The starting design is a 63-residue helical minibinder that lays its second and third helices against a YybH family protein from an uncultured Shewanella species.

Target sequence: MIKKIVGLCLFFFSFLTYAVPTDEILSVLEKQETAWNKGDITAYMEGYWHNEQLRFVSEGEFQFGWQNMLNAYQANDVDKSALGQLSFVVDEIKMLNNDAAVVTGNWSIIRTKDNPKGVFTLLMERKNDVWVITQDHSSSGKS

Starting design: STPMDKIMGNPKFQKEMVALMEKGFEELKKEVGEDNEEAIEAYFEMATTINKMMRYFQRRAQQ

Here is the predicted structure of the unmutated complex.
Amino acid sequence: MIKKIVGLCLFFFSFLTYAVPTDEILSVLEKQETAWNKGDITAYMEGYWHNEQLRFVSEGEFQFGWQNMLNAYQANDVDKSALGQLSFVVDEIKMLNNDAAVVTGNWSIIRTKDNPKGVFTLLMERKNDVWVITQDHSSSGKS
Amino acid sequence: STPMDKIMGNPKFQKEMVALMEKGFEELKKEVGEDNEEAIEAYFEMATTINKMMRYFQRRAQQ
Repeated sequence: MIKKIVGLCLFFFSFLTYAVPTDEILSVLEKQETAWNKGDITAYMEGYWHNEQLRFVSEGEFQFGWQNMLNAYQANDVDKSALGQLSFVVDEIKMLNNDAAVVTGNWSIIRTKDNPKGVFTLLMERKNDVWVITQDHSSSGKS
Repeated sequence: STPMDKIMGNPKFQKEMVALMEKGFEELKKEVGEDNEEAIEAYFEMATTINKMMRYFQRRAQQ
């Protein structure tokens, strides 16, 4: 009896652990939306891999590094009200394995002067039990 | 999964809601002007709340 009870508890733990990845991935994007919409670029950047090998796209060119990405956002925005209201729409989360996923969707920013929008493809990876964006390939559509 | 999961968590519905929020902001600006910081901030708070609601149901639908 005791051996069967212990075995069931271990099975429960394993099952609960496996139900988490897509919820955690979406939570990263939700936290980014919340941070952007509060004007908190540093908190927004916490969704990205804090590493020199972080890859992103800026003006049709690959750029690298967490600090370079932060600097690019800060150079384009001189006050918090100019950030606008960011919305993501996640179309698909494709799990590659337990520690990696491709996330595709749309982004849109409502600003007083304009409404930039586009699509994204993200590579997300679990590093030290934390999901982060390691590659961000985003484009702008025509306004 | 519930009807709310299938509606609010659906990316197709979410794209339509974002488009409506974009158009609603253009109408707000016509009504109150681009310099009305209070109204603009209130609109952005509403839009952020709608996004959080849609994200919540999307996460729930994937469990």

Helix 2 runs across the target's strands, from Val89 and Asp91 to Ile110, and reaches the loop at Thr112. Helix 3 follows the strand from Gln85 to Val90 and the neighbouring target helix, from Asp23 to Asn37. All structures and binding outcomes here are computed, with no affinity measurements behind them.

## Mutant 1: F25V

Is F25V predicted to weaken or strengthen the binder's grip? It weakens the predicted grip greatly. Phe25, on helix 2, rests against the target's Ile110 and Thr112, and with valine the binder finds no reliable placement. The short side chain probably cannot cover the same surface. The starting design remains the best design so far.

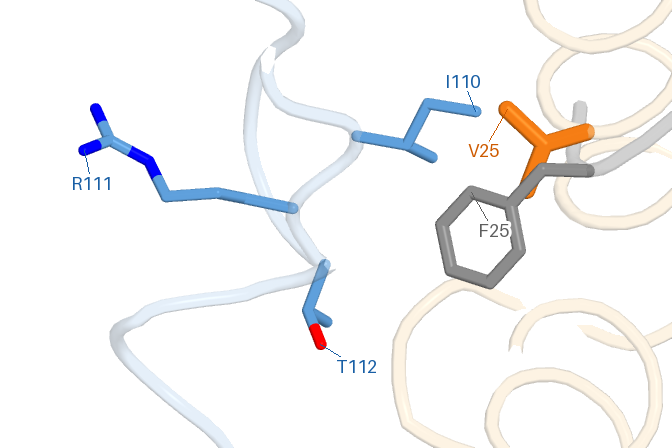
F25V beside target Ile110, Arg111 and Thr112, with the old side chain gray, the new one orange and the target's residues blue. Dashes in these pictures mark polar contacts in a single prediction; the discussion ignores those that don't recur across predictions.

## Mutant 2: P11N, F25I, Q58M

In which direction do P11N, F25I and Q58M push predicted binding? Sharply downward, and the model cannot settle on an arrangement. Originally, Pro11 touches target Val90 and Asp91, while Gln58 meets target Leu26 and hydrogen-bonds to the Val90 backbone. Losing the Phe25 ring again is a plausible cause, but these replacements cannot be separated.

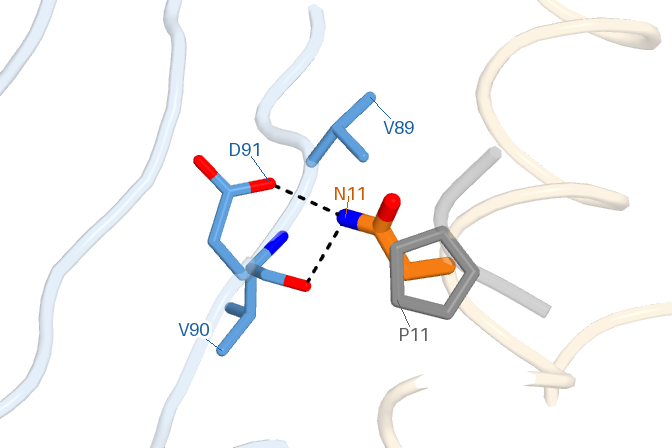
P11N near target Val89, Val90 and Asp91.

## Mutant 3: E22D

In the model, does E22D tighten or loosen the complex? It loosens the modelled complex. Like glutamate, aspartate on helix 2 hydrogen-bonds to target Ser108, touches Ile110 and Asn115, and forms a salt bridge with Lys117. The binder's Tyr43 even gains contact with Ile110, so the contacts do not explain the decline.

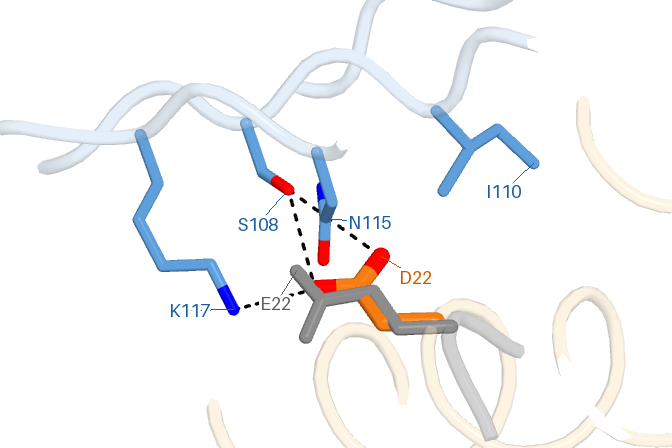
E22D among target Ser108, Ile110, Asn115 and Lys117.

## Mutant 4: E22Y, F44L, R55M

Is the mutant with E22Y, F44L and R55M expected to hold on more tightly? Seemingly not; its predicted grip is far looser. Tyr22 keeps only target Asn115. On helix 3, Leu44 retains Ile110 but gives up phenylalanine's contacts with target Gly84 and Gln85. Met55 lies against target Leu29 and Glu30, without arginine's salt bridge to Glu33 or hydrogen bond to the Phe88 backbone. Any of these losses could contribute.

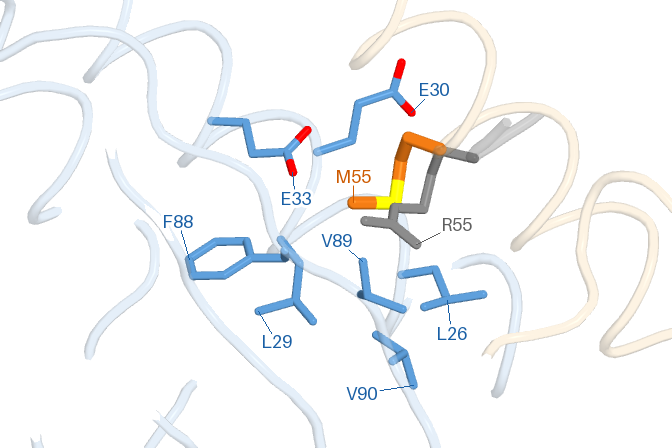
R55M near target Leu26, Leu29, Glu30, Glu33 and Phe88.

## Mutant 5: R55N

Does R55N weaken or strengthen the computed grip? Neither; the prediction is essentially unchanged. Asn55 still touches target Glu30 and hydrogen-bonds to Glu33, but no longer reaches Leu26 or the Phe88 backbone. Arginine's charge and length therefore appear dispensable here. The starting design stays in place.

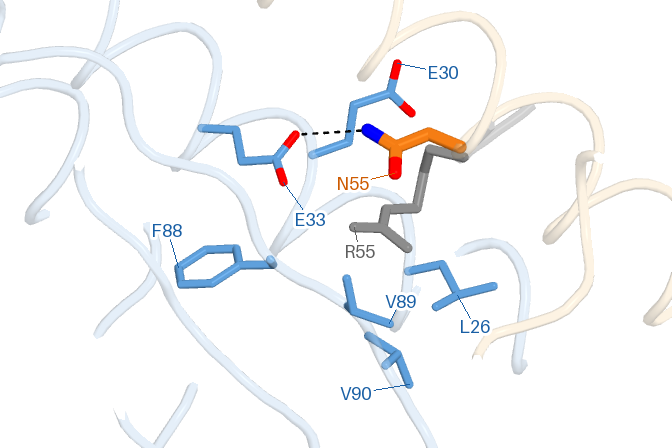
R55N near target Leu26, Glu30, Glu33 and Phe88.

## Mutant 6: Q14I

Which way does Q14I move predicted binding? Downward. Both side chains sit on helix 2 against target Val89, so the more hydrophobic one finds no new partner. The binder's Gln63 gains a hydrogen bond to Asp23, but its Lys15 loses a salt bridge with Asp91 and its Lys29 stops packing against Thr112. The branched isoleucine may shift how the helix sits.

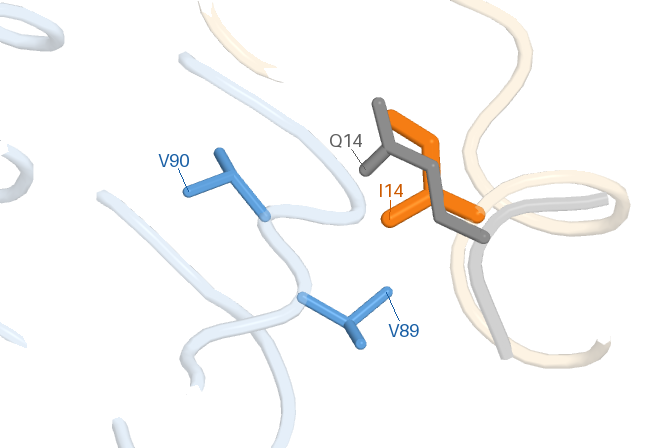
Q14I beside target Val89 and Val90.

## Mutant 7: Q14N, E22D, K52A

Do Q14N, E22D and K52A tighten or loosen the modelled complex? They loosen it greatly in the model. Asn14 and Asp22 keep their predecessors' partners, and Ala52 gives up only a glancing contact with target Glu30 and Thr34. Smaller gains and losses elsewhere offer no clear explanation. E22D is unfavorable alone and may account for part of the drop.

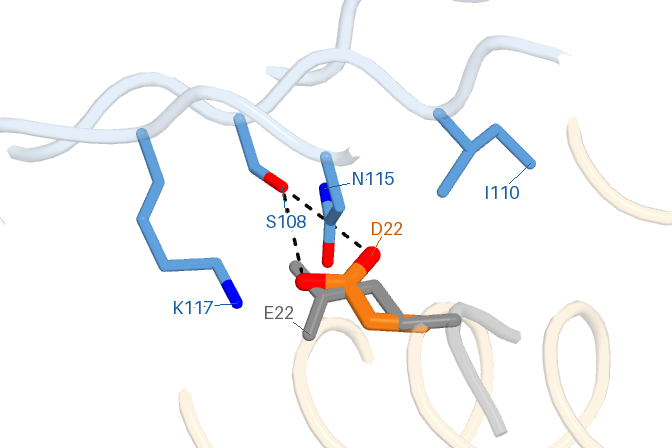
E22D with target Ser108, Ile110, Asn115 and Lys117.

## Mutant 8: K15R, E22A, E34T

Does the mutant with K15R, E22A and E34T hold on more tightly in the model? Seemingly yes; predicted binding improves. Arg15 keeps lysine's contact with target Val89 and salt bridge with Asp91. Thr34, in the binder's loop, touches target Thr112 as glutamate did. Ala22 abandons the polar network and meets only Ile110, while the binder's Asn51 gains contact with Glu33.

The contacts do not single out a cause, but the Glu22 network seems optional. All three replacements are carried forward in the new best design so far.

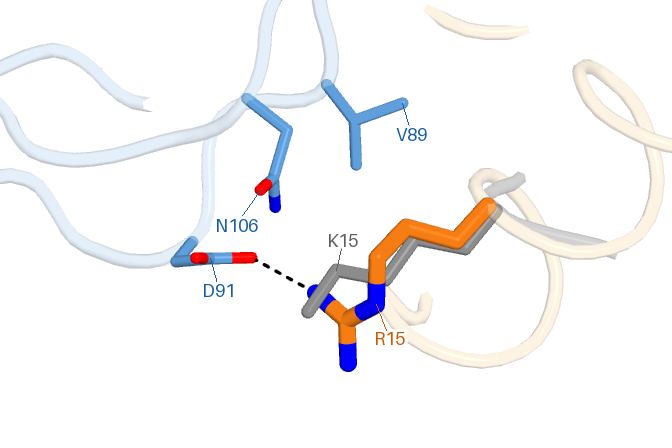
K15R beside target Val89, Asp91 and Asn106.

## Mutant 9: K29E

Is K29E expected to weaken or strengthen the grip? It weakens the predicted grip. Lys29, toward the end of helix 2, donates a hydrogen bond to the backbone of target Thr112. Glutamate still touches that residue, but its carboxylate cannot act as a donor, which probably explains the loss.

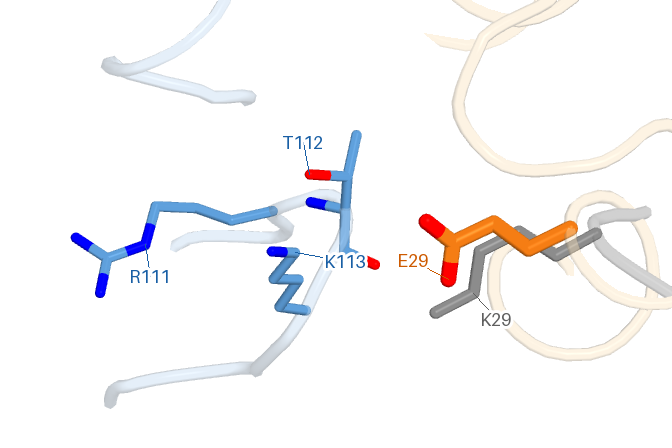
K29E by target Arg111, Thr112 and Lys113.

## Mutant 10: A22L, F44G, R59N

In which direction do A22L, F44G and R59N push computed binding? Steeply downward, leaving no dependable model of the complex. Beforehand, Ala22 touches target Ile110, Phe44 covers Gly84, Gln85 and Ile110, and Arg59 meets Asp23 and Leu26 while pairing with Glu30. Glycine removes a whole ring and tends to destabilize helices, making it a suspect, though the other replacements may share the blame.

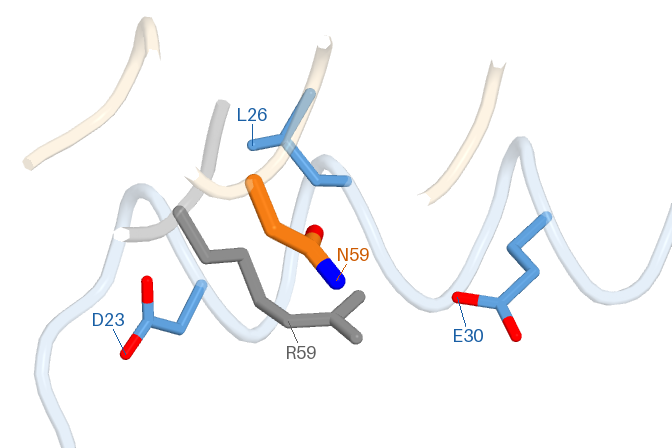
R59N, laid onto the earlier design's pose, near target Asp23, Leu26 and Glu30.

## Mutant 11: A22E, T34E, T48D

In the model, do A22E, T34E and T48D tighten or loosen the complex? Neither; predicted binding is about the same. Glu22 recovers its links to target Ser108, Asn115 and Lys117. Glu34 still touches Thr112, and Asp48 keeps threonine's hydrogen bond to target Asn37. Restoring the polar network brings no net benefit in this combination, and none of these replacements is kept.

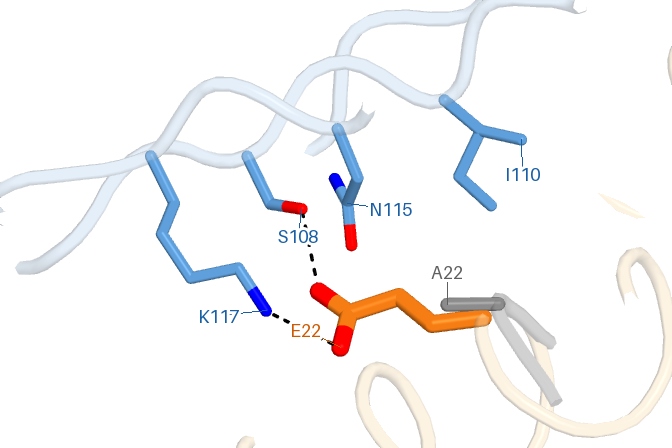
A22E among target Ser108, Ile110, Asn115 and Lys117.

## Mutant 12: Q14L, V18N, Q63N

Is the mutant with Q14L, V18N and Q63N predicted to hold on more tightly? Seemingly not; its modelled grip loosens. Leu14 stays against target Val89, Asn18 swaps valine's packing on Ser87 for a hydrogen bond, and Asn63 loses a faint contact with Asp23. The binder's Ala22 moves from Ile110 to Asn115, and its Ala47 leaves Gln85. The new polar contacts may not repay the disturbed packing.

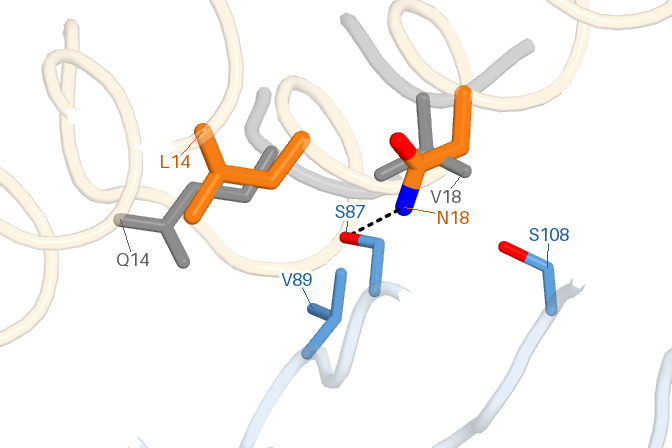
V18N and Q14L near target Ser87, Val89 and Ser108.

## Mutant 13: R55W

Does R55W weaken or strengthen the modelled grip? It strengthens the predicted grip. Arginine touches target Leu26 and Glu30 and makes polar links to Glu33 and the Phe88 backbone. Tryptophan settles between the target's helix and strand, against Leu26, Leu29, Glu30, Glu33, Phe88 and Val90, and hydrogen-bonds to Glu33. Nearby, the binder's Asn51 gains a bond to Glu33, Thr48 switches from Asn37 to Gln85, and Gln58 loses its bond to the Val90 backbone.

The broad ring probably fills a hydrophobic groove that arginine and asparagine leave partly empty, while still offering a hydrogen-bond donor. R55W joins the best design so far.

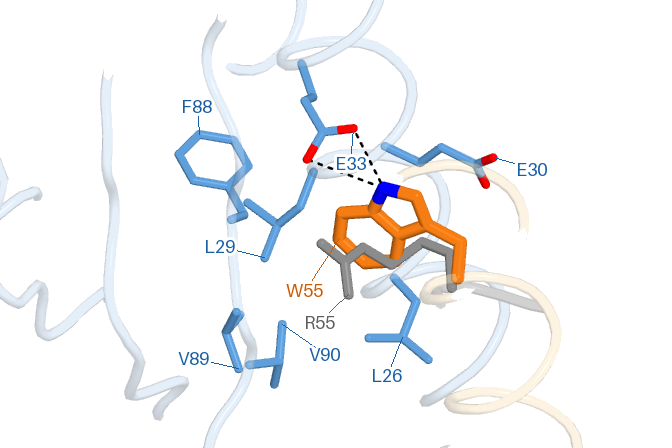
R55W among target Leu26, Leu29, Glu30, Glu33, Phe88 and Val90.

## Mutant 14: K29Y

Which way does K29Y push predicted binding? Downward. Tyrosine touches target Thr112 but, like glutamate, misses the backbone hydrogen bond. The binder's Thr34 also leaves Thr112, and its Phe44 leaves Gly84 and Ile110. New contacts from Gln58 and Gln62 at the binder's other end apparently do not compensate.

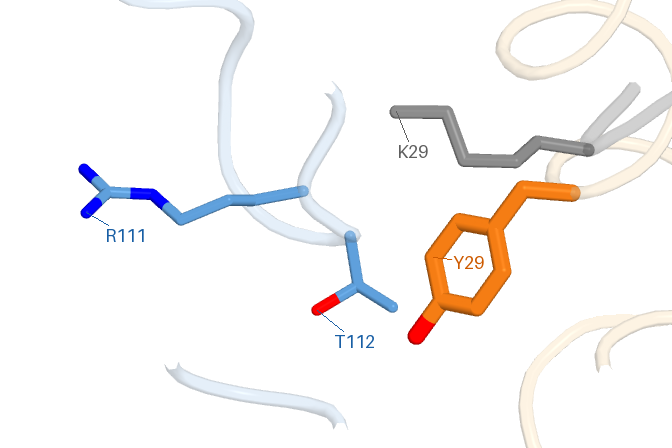
K29Y beside target Arg111 and Thr112.

## Mutant 15: F25V

With Trp55 present, does F25V tighten or loosen the modelled complex? It loosens it in the model. This time the binder can be placed, showing that valine keeps target Ile110 but falls short of Thr112. The binder's Lys29 also loses its packing against Thr112, and Phe44 loses Gly84. The Phe25 ring appears to support this whole end of the interface.

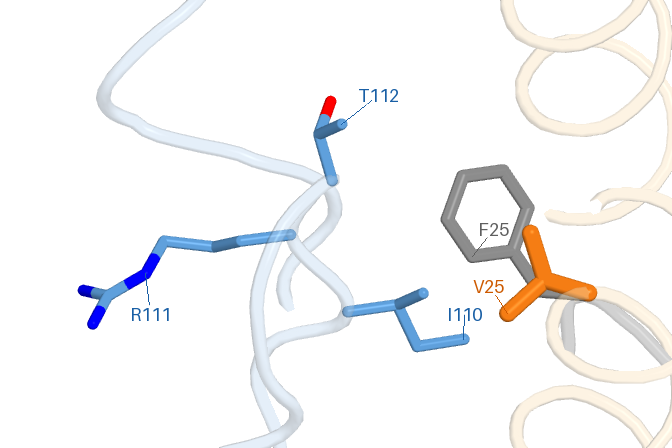
F25V near target Ile110, Arg111 and Thr112.

## Mutant 16: F44W

Is the F44W mutant expected to hold on more tightly? Seemingly not; its predicted grip stays similar. Tryptophan keeps target Gly84 and Gln85, adds Ser81 and Arg111, and loses Ile110. The trade seems to be even, suggesting room for either ring. Phe44 is retained.

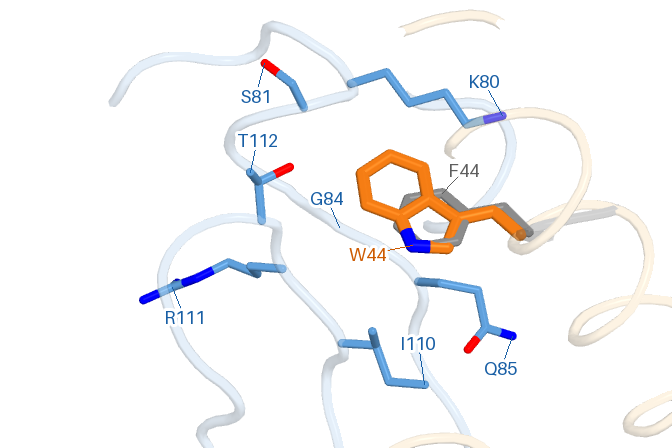
F44W near target Ser81, Gly84, Gln85, Ile110 and Arg111.

## Mutant 17: K29R

Is K29R predicted to weaken or strengthen the grip? Neither; the computed grip is essentially unchanged. Arginine loses lysine's packing against target Thr112 but preserves the backbone hydrogen bond. Glutamate and tyrosine do the reverse and fare worse, so that bond is probably what matters. Lys29 stays.

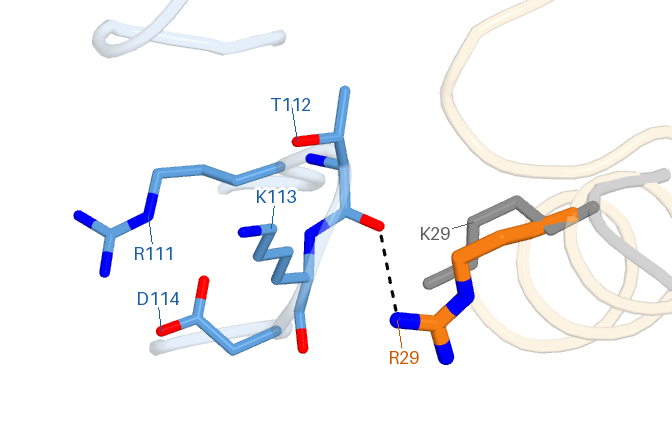
K29R by target Arg111, Thr112, Lys113 and Asp114.

## Mutant 18: P3A, R15Q, W55R

In which direction do P3A, R15Q and W55R push modelled binding? Far downward. Position 3, on helix 1, has no lasting target contact in either form. Gln15 keeps target Val89 but loses Asn106 and the salt bridge with Asp91. Arg55 regains its polar links to Glu33 and Phe88, but most of tryptophan's packing disappears. That reversal probably costs something, given the effect of R55W alone, and the lost salt bridge may add to it.

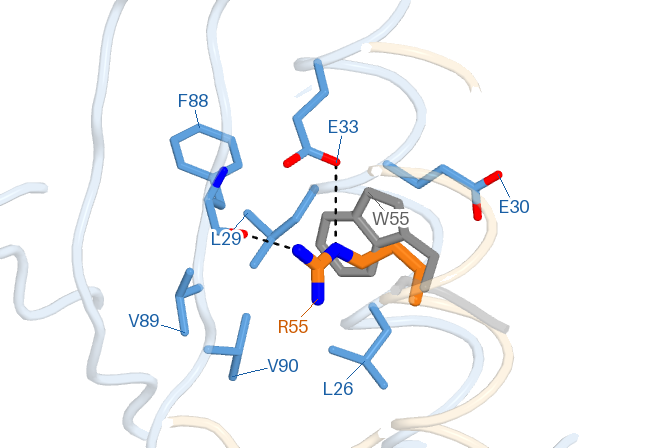
W55R among target Leu26, Leu29, Glu30, Glu33, Phe88 and Val90.

## Mutant 19: A47L

In the model, does A47L tighten or loosen the complex? Neither; predicted binding is about the same. On helix 3, leucine touches target Gln85 just as alanine does. Its extra bulk finds no further partner, and Ala47 is kept.

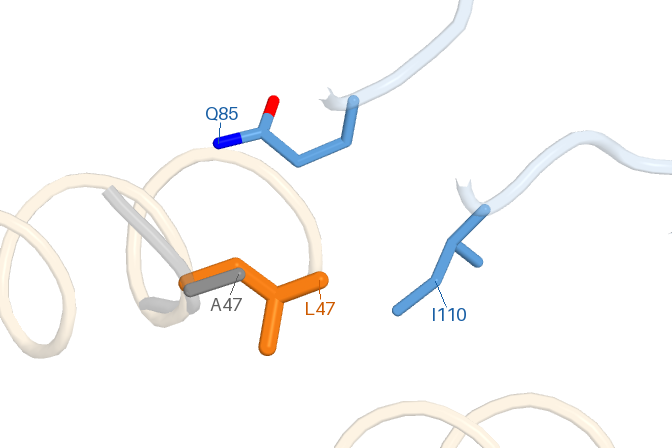
A47L near target Gln85 and Ile110.

## What the target wants

The best design overall is mutant 13, which carries K15R, E22A, E34T and R55W and is predicted to bind far better than the starting design.

Final design: STPMDKIMGNPKFQREMVALMAKGFEELKKEVGTDNEEAIEAYFEMATTINKMMWYFQRRAQQ

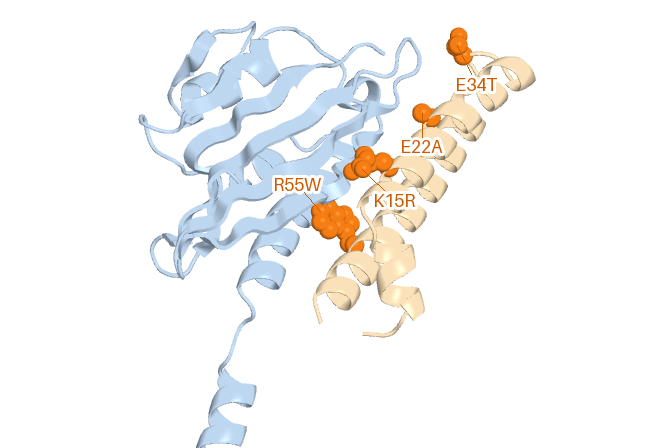
The whole final complex, with the target pale blue, the binder pale orange and the side chains that differ from the start as orange spheres.

The predictions favor tryptophan at binder position 55, filling the groove lined by target Leu26, Leu29, Phe88 and Val90 and hydrogen-bonding to Glu33. At the other end, they favor phenylalanine at 25 across target Ile110 and Thr112, an aromatic ring at 44 over Gly84 and Gln85, and lysine or arginine at 29 to bond with the Thr112 backbone. A positive side chain at 15, facing target Asp91, also looks useful, although no mutant isolates it. Binder position 22 accommodates alanine or glutamate, and 47 accepts alanine or leucine.

The predictions argue against shrinking Phe25, losing the hydrogen bond from position 29, and placing aspartate at 22 or isoleucine at 14. Smaller residues at 44 and bulky ones at 22 also look risky, though they appear only alongside other replacements.